The target was a DUF6265 domain-containing protein from Sphaerotilaceae, and the sequence used may represent a single domain of it. The binding site lay across a set of β-strands and their adjoining loops.

Target sequence: MLATLLLAAGLSASPADLAFMQGSWEGRLGSLQLQERWTDAAGGLMLGVARNLKGEGAARRAVGFEFLRIEFRQDGSVVYVAQPQGRPPTEFRLTALETGSARFENPQHDHPKSIRYRLEGPDDLVAELEGTEGTQRFRFQRAPSGER

Starting design, a 74-residue minibinder: MEEEVVRRFIERLERYPDEFSGPIIALLERVLEEEDPERRVAAIEDAAGAILRVYGDPLAFAPVYEALERLKRR

The predicted pose of the binder on its target:
Amino acid sequence: MLATLLLAAGLSASPADLAFMQGSWEGRLGSLQLQERWTDAAGGLMLGVARNLKGEGAARRAVGFEFLRIEFRQDGSVVYVAQPQGRPPTEFRLTALETGSARFENPQHDHPKSIRYRLEGPDDLVAELEGTEGTQRFRFQRAPSGER
Amino acid sequence: MEEEVVRRFIERLERYPDEFSGPIIALLERVLEEEDPERRVAAIEDAAGAILRVYGDPLAFAPVYEALERLKRR
Repeated sequence: MLATLLLAAGLSASPADLAFMQGSWEGRLGSLQLQERWTDAAGGLMLGVARNLKGEGAARRAVGFEFLRIEFRQDGSVVYVAQPQGRPPTEFRLTALETGSARFENPQHDHPKSIRYRLEGPDDLVAELEGTEGTQRFRFQRAPSGER
Repeated sequence: MEEEVVRRFIERLERYPDEFSGPIIALLERVLEEEDPERRVAAIEDAAGAILRVYGDPLAFAPVYEALERLKRR
């Protein structure tokens, strides 16, 4: 009987597999307004930024930011790189991929150990953060990017 | 209940300290100790602001951030 065990090739992905994340996204955490934007993956690099805002109207001000990127590396790995406030990076490797869903993991990190992005409708992006104390889910809506 | 979330975060900072842990713990302890409503709101805003400035990832710190927001409304 022939064994059907697949060779563990590691999880690879193409730019098209992560295209669902592209765009401008807005959400909330209490009084904090969350913005996140992702480019397309040109040349094996997908750039992202997060901006955190407080207040409304003329009183609205930025209170934090994060530099983000996803690298399609030469070794075939796909790596989510986070730099909150531009500080030294934390890396999370792609470990699961489905249509409209990608999970990145770093089991050495305190929290989170896993970040998953999942599209739940064309304009609904959910970020799921997992750690030793459970899973937290954050909902983002696609933001308009053009004129009125 | 919210106080318990704050205390768990303090314990996490004590377990994995960095150069900012001490100042952030002090701010969080002030939140837990302050009984005057106006001073408590100010302490909460100082602590939440410091967490955002130092760590910069509000999703990763959502439990303590949400607990602080709820304490502010009490």

In the starting design, the binder's fourth helix lay against target Leu29, Leu32 and Phe138. Its third helix reached target Leu32 and Gln85, while its first helix and the following loop met target Asp110 and His111. Nothing was tested at the bench, so all structures and changes in binding described here are computational predictions. Each mutant was built on, and compared with, the best design up to that point, termed the incumbent.

G56W/A60T/Y65L gave a predicted loss. In the incumbent, the loop residue Gly56 grazed target Asn52 and Pro84, Ala60 made a backbone hydrogen bond to target His111, and Tyr65 rested on target Leu29 and Leu32. The mutant could not be placed reliably on the target. Tryptophan may have crowded the loop, or leucine may have covered less than the tyrosine ring, but the effects could not be separated.

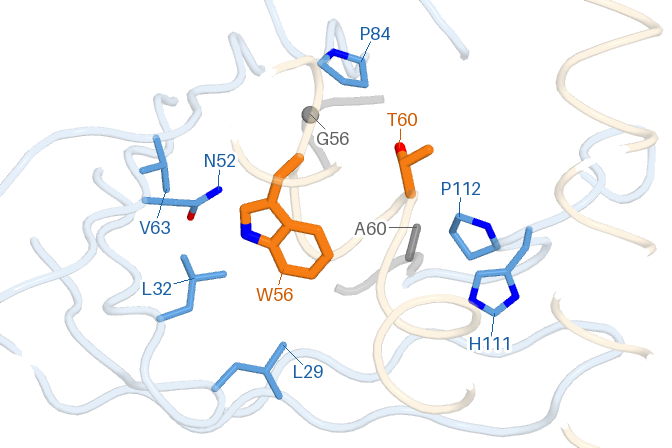
G56W and A60T near target Leu32, Asn52, Pro84 and His111, with old side chains gray, new ones orange and target residues blue. Here and below, any dashes link polar atoms that lie close in one sampled model; a bond that most other predictions lack is treated as absent in the text.

G56N/D57Q/E69D scored below the incumbent and yielded no dependable binding mode. Binder Asp57 had lain on target Pro84, close to the like charge of target Glu66, and Glu69 in the fourth helix had hydrogen-bonded to target Ser31. Any benefit from neutralizing Asp57 may have been outweighed by the shorter reach of Asp69 or the loss of the flexible glycine.

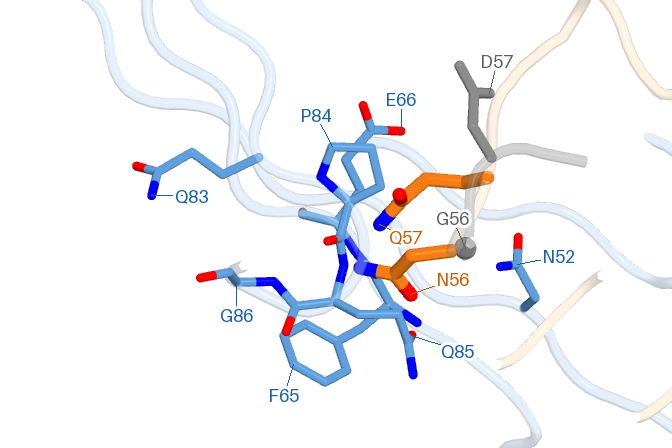
G56N and D57Q, overlaid on the incumbent's pose, near target Asn52, Glu66, Pro84 and Gln85.

Predicted affinity was lower for R12H/P58G/L59F, whose position on the target was uncertain. All three original residues had made contact: Arg12 with target His111, Pro58 with target Leu32 and Asn52, and Leu59 with target Phe138 and Phe140. Glycine lacks both the rigidity and the packing surface of proline, which offered one possible explanation.

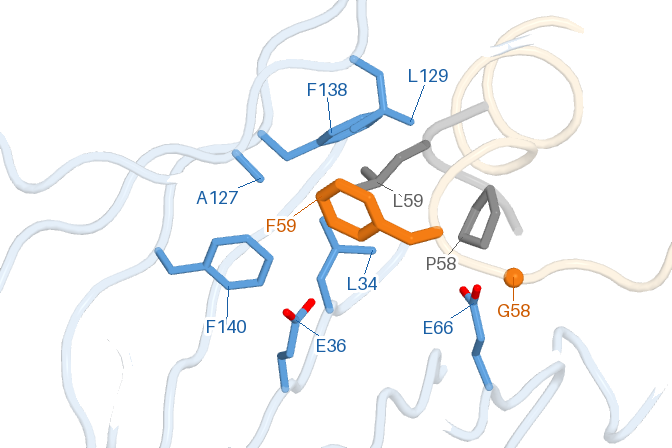
L59F and P58G near target Leu34, Glu36, Leu129, Phe138 and Phe140.

E29R produced a predicted loss. Binder Glu29, in the second helix, had no persistent contact with the target, yet the mutant had no well-defined pose. The contacts did not explain this result.

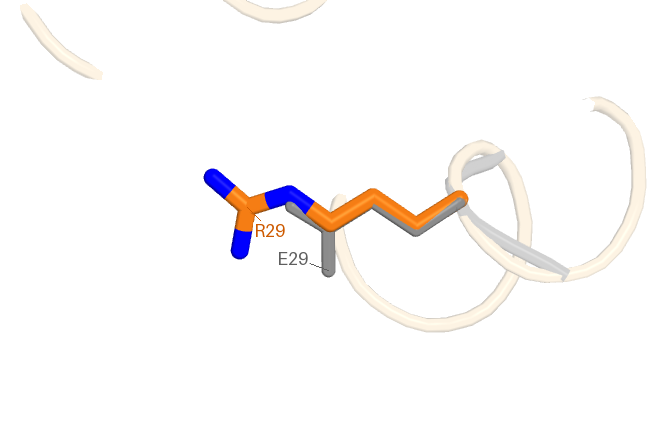
E29R overlaid on the incumbent's pose, with no target residue near enough to be drawn.

E66Q left predicted affinity about unchanged. Binder residue 66, in the fourth helix, lay against target Leu29 as either glutamate or glutamine. Removing the charge while keeping a polar side chain evidently did little for this contact.

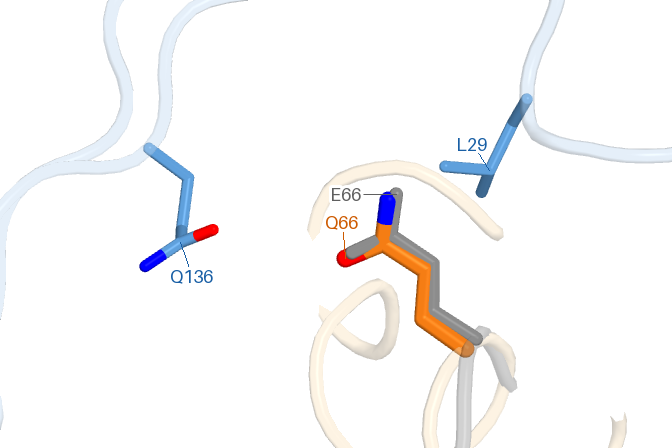
E66Q beside target Leu29 and Gln136.

F20D/Y65L/E69Q scored below the incumbent, and no reliable complex was obtained. Phe20, in the binder's second helix, had only brushed target Arg87, whereas Tyr65 had covered target Leu29 and Leu32 and Glu69 had bonded to target Ser31. Weakening these neighbouring contacts, or placing a charge at a formerly hydrophobic position, could have been responsible.

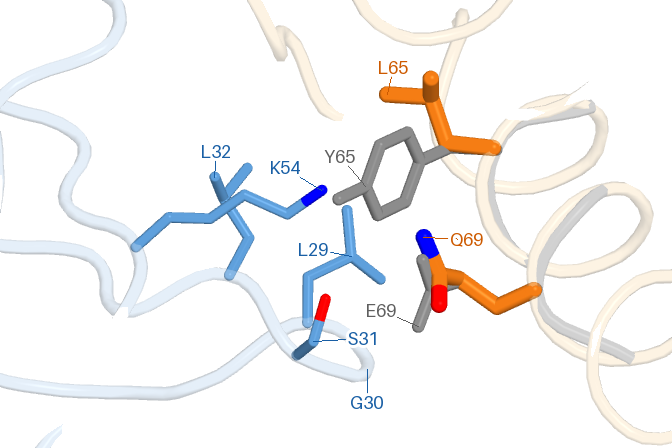
Y65L and E69Q, overlaid on the incumbent's pose, near target Leu29, Ser31, Leu32 and Lys54.

For L52F, the result was a predicted loss. Leu52, in the binder's third helix, had packed against target Leu32, and the mutant could not be docked with confidence. Phenylalanine is also hydrophobic, so its larger, flat ring may simply have fitted poorly.

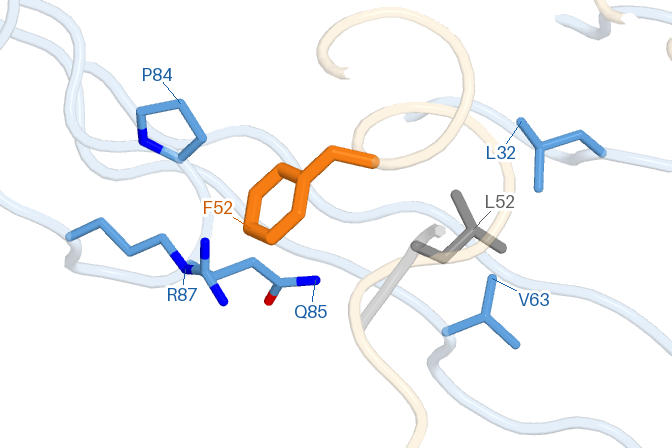
L52F near target Leu32, Val63, Pro84 and Arg87.

Predicted affinity was lower with L52A, again without a dependable pose. Alanine was probably too short to maintain the contact with target Leu32. Together, the larger and smaller replacements suggested that this position required a side chain of about the size and shape of leucine.

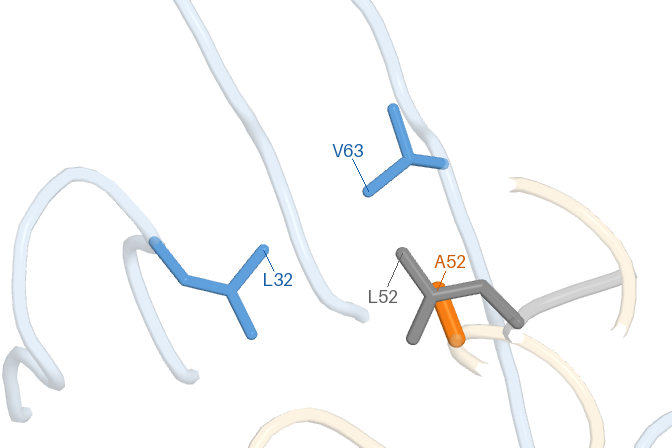
L52A near target Leu32 and Val63.

Y16N gave a predicted gain and became the incumbent. Tyr16, in the loop after the binder's first helix, had only packed against target Asp110; asparagine kept that contact and added a hydrogen bond. A compact amide donor plausibly suited the carboxylate better than a bulky ring. Elsewhere, binder Arg12 gained contact with target Glu133, Leu52 reached target Val63, and Val54 formed a backbone hydrogen bond to target Arg87.

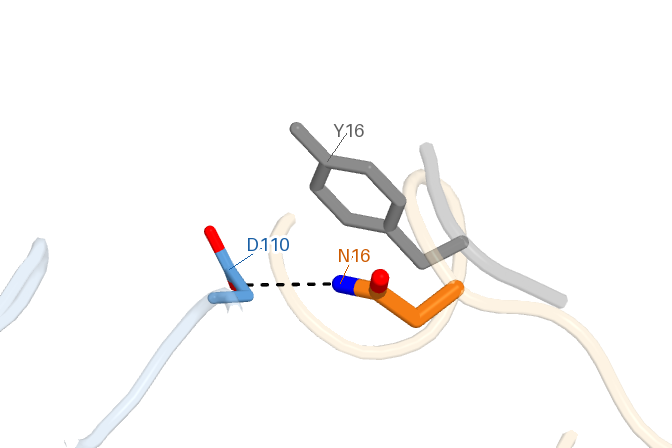
Y16N beside target Asp110.

E66L scored far above the incumbent and was carried forward. Like the glutamate before it, binder Leu66 lay on target Leu29, but it offered a wholly nonpolar surface. Since glutamine had made no difference earlier, the benefit probably came from hydrophobic packing more than from removal of the charge. Binder Tyr65 also gained a hydrogen bond to target Lys54, Glu69 settled against target Gly30 and bonded to the Ser31 backbone, and Lys72 was no longer close to the like charge of target Lys54.

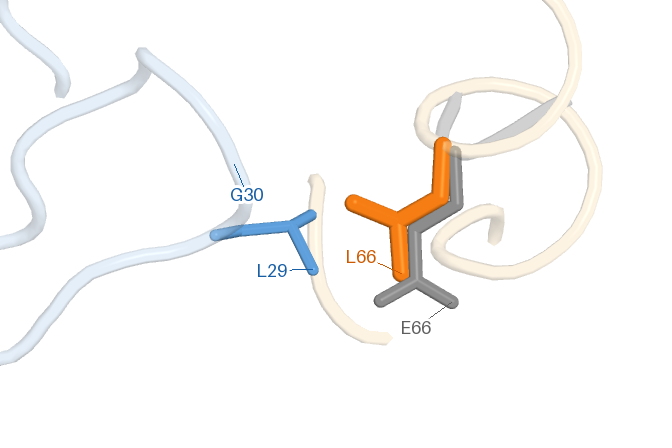
E66L beside target Leu29 and Gly30.

D57V/A60H/L66M brought a large predicted loss. Binder Val57 touched target Leu32 in place of Glu66 and Pro84. His60, replacing an alanine that made only slight contact, hydrogen-bonded to target Glu66 and pressed against Pro84, Phe92 and Pro112, while Met66 stayed on target Leu29 and reached Gly30. However, the binder lost the packing of Asn16 on target Asp110 and of Leu52 on target Leu32, as well as a backbone hydrogen bond from Gly56 to target Asn52. The new contacts may have come at the cost of shifting the binder away from established ones.

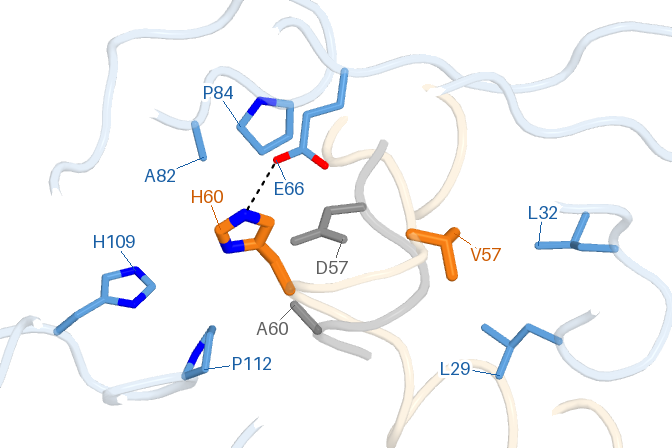
A60H and D57V near target Leu32, Glu66, Pro84 and Pro112.

Predicted affinity was higher for V54A/L59R/R73E, which became the incumbent, retaining Y16N and E66L. Leu59, in the fourth helix, had packed on target Phe138 and Phe140. Arg59 instead lay along target Leu129 and Phe138, formed salt bridges with target Glu36 and Glu66, and hydrogen-bonded to target Tyr80 and Tyr117. Arginine suits such a pocket because its aliphatic stem can cross a hydrophobic rim and deliver a positive charge to acidic and hydroxyl groups.

Binder Ala54 kept the backbone bond to target Arg87, residue 73 had no lasting target contact in either form, and Lys72 returned to the vicinity of target Lys54. The contacts pointed to Arg59 as the likeliest contributor, although it was never tested alone.

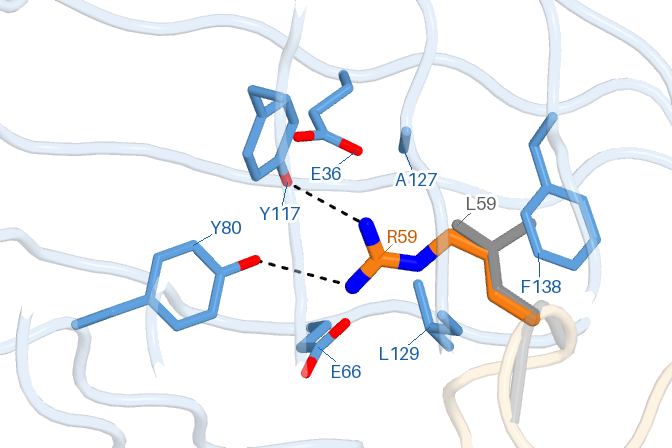
L59R among target Glu36, Glu66, Tyr80, Tyr117, Leu129 and Phe138.

F20W/D57E/A62L scored far below the incumbent. Binder Trp20 lay on target Arg87 as phenylalanine had, and Glu57 remained near the like charge of target Glu66 while losing Pro84. Leu62 kept the alanine's contacts with target Leu29 and Phe138 and added Gln136. Meanwhile, Asn16 lost its packing on target Asp110, Tyr65 its bond to target Lys54, and Glu69 its packing on target Ser31. The three larger side chains may have held the binder slightly off the surface.

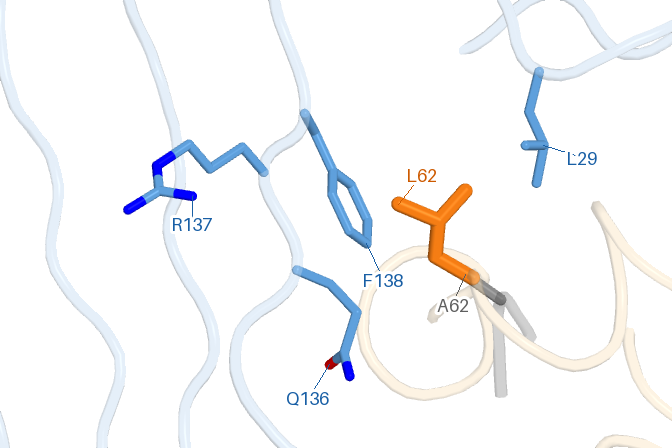
A62L near target Leu29, Gln136 and Phe138.

With A60T alone, predicted affinity was essentially unchanged, and the edit was not kept. Binder Ala60 had skimmed target His111, Pro112, Leu129 and Glu133. Threonine packed against Pro112, but binder Arg12 lost its hydrogen bond to the backbone of target His111, and the two effects may have cancelled.

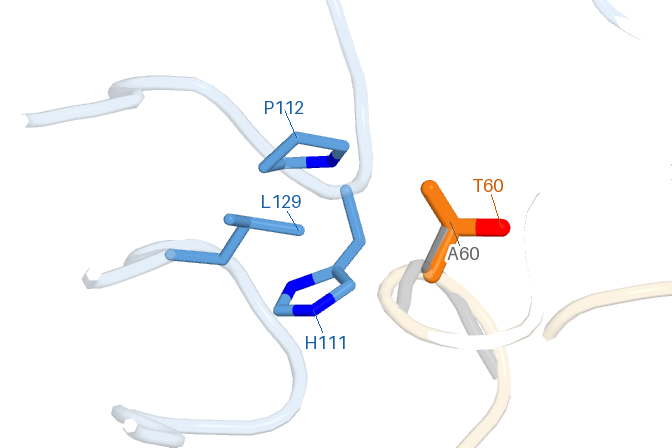
A60T near target His111, Pro112 and Leu129.

E29R, applied to the current incumbent, scored level with it and was not adopted. Neither side chain engaged the target consistently. The loss predicted for this edit in the starting design therefore appeared to depend on the background, perhaps because that interface was more easily disturbed.

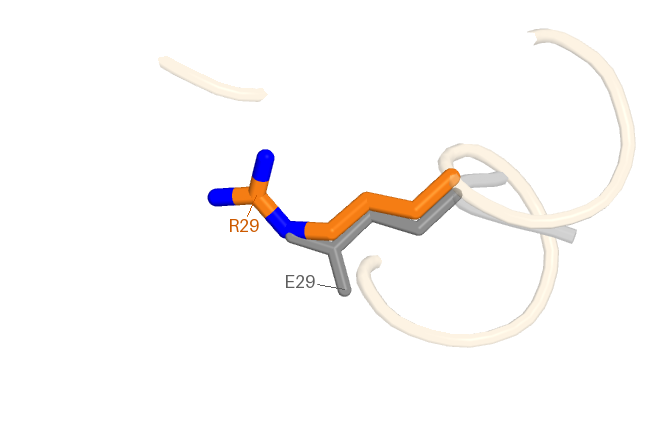
E29R, with no target residue within drawing distance.

L71M made no appreciable difference to predicted affinity. Binder residue 71, in the fourth helix, had no sustained target contact before or after this conservative exchange, and leucine was retained.

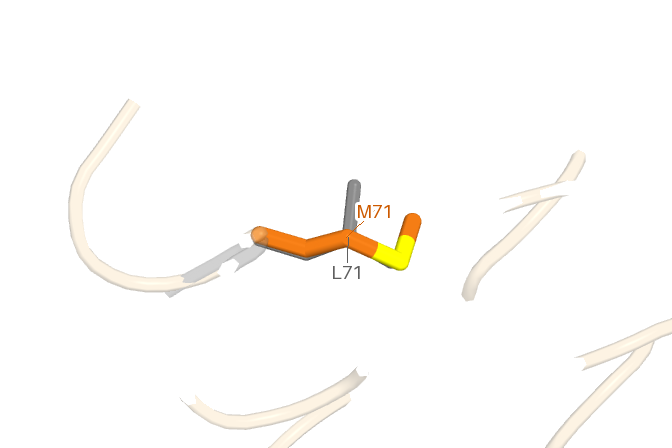
L71M, with no target residue close enough to appear.

A62V/Y65L/L66R resulted in a large predicted loss, with no credible pose. All three binder positions had packed on target Leu29; Ala62 had also touched target Phe138, and Tyr65 had covered target Leu32 and bonded to Lys54. The edits added bulk at a close contact, removed the tyrosine ring and hydroxyl, and put a charge against a hydrophobic residue. Any of these could have contributed.

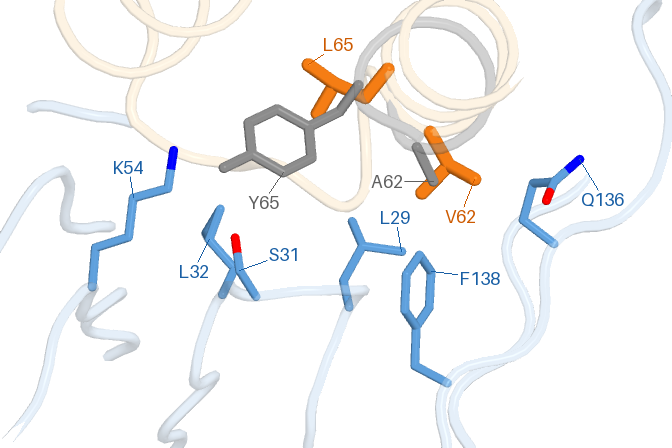
A62V and Y65L near target Leu29, Leu32, Lys54 and Phe138.

The best design overall carried Y16N/V54A/L59R/E66L/R73E. Its predicted affinity was far higher than that of the starting design, and its interface was modelled with confidence.

Final sequence: MEEEVVRRFIERLERNPDEFSGPIIALLERVLEEEDPERRVAAIEDAAGAILRAYGDPRAFAPVYLALERLKER

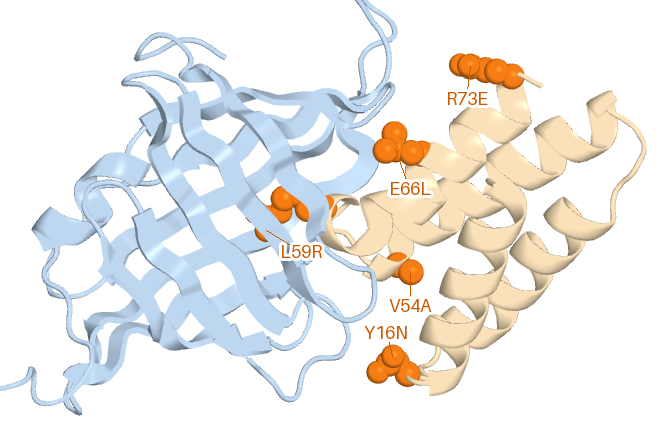
The final complex, with the target pale blue, the binder pale orange and the side chains that differ from the start as orange spheres.

The predictions favored a binder that covered target Leu29 and Leu32 with closely fitting hydrophobic side chains: leucine at binder positions 52 and 66, supported by Pro58, a small Ala62 and Tyr65, whose hydroxyl also reached target Lys54. Next to this patch, the pocket formed by target Glu36, Glu66, Tyr80 and Tyr117 appeared to suit a long, positively charged residue, supplied by binder Arg59. At the edges, the preferred design paired a small hydrogen-bond donor, Asn16, and the basic Arg15 with target Asp110, Arg12 with target His111 and Glu133, and Glu69 with target Ser31. Backbone hydrogen bonds tied binder residues 53, 54 and 56 to target Gln85, Arg87 and Asn52.

The predictions disfavored a ring or a very short side chain at binder position 52 and, relative to leucine, a polar residue at 66. Mutants that replaced Gly56, Asp57, Pro58, Ala62 or Tyr65 all scored lower, so these residues appeared safest left in place, although each was changed only alongside other edits.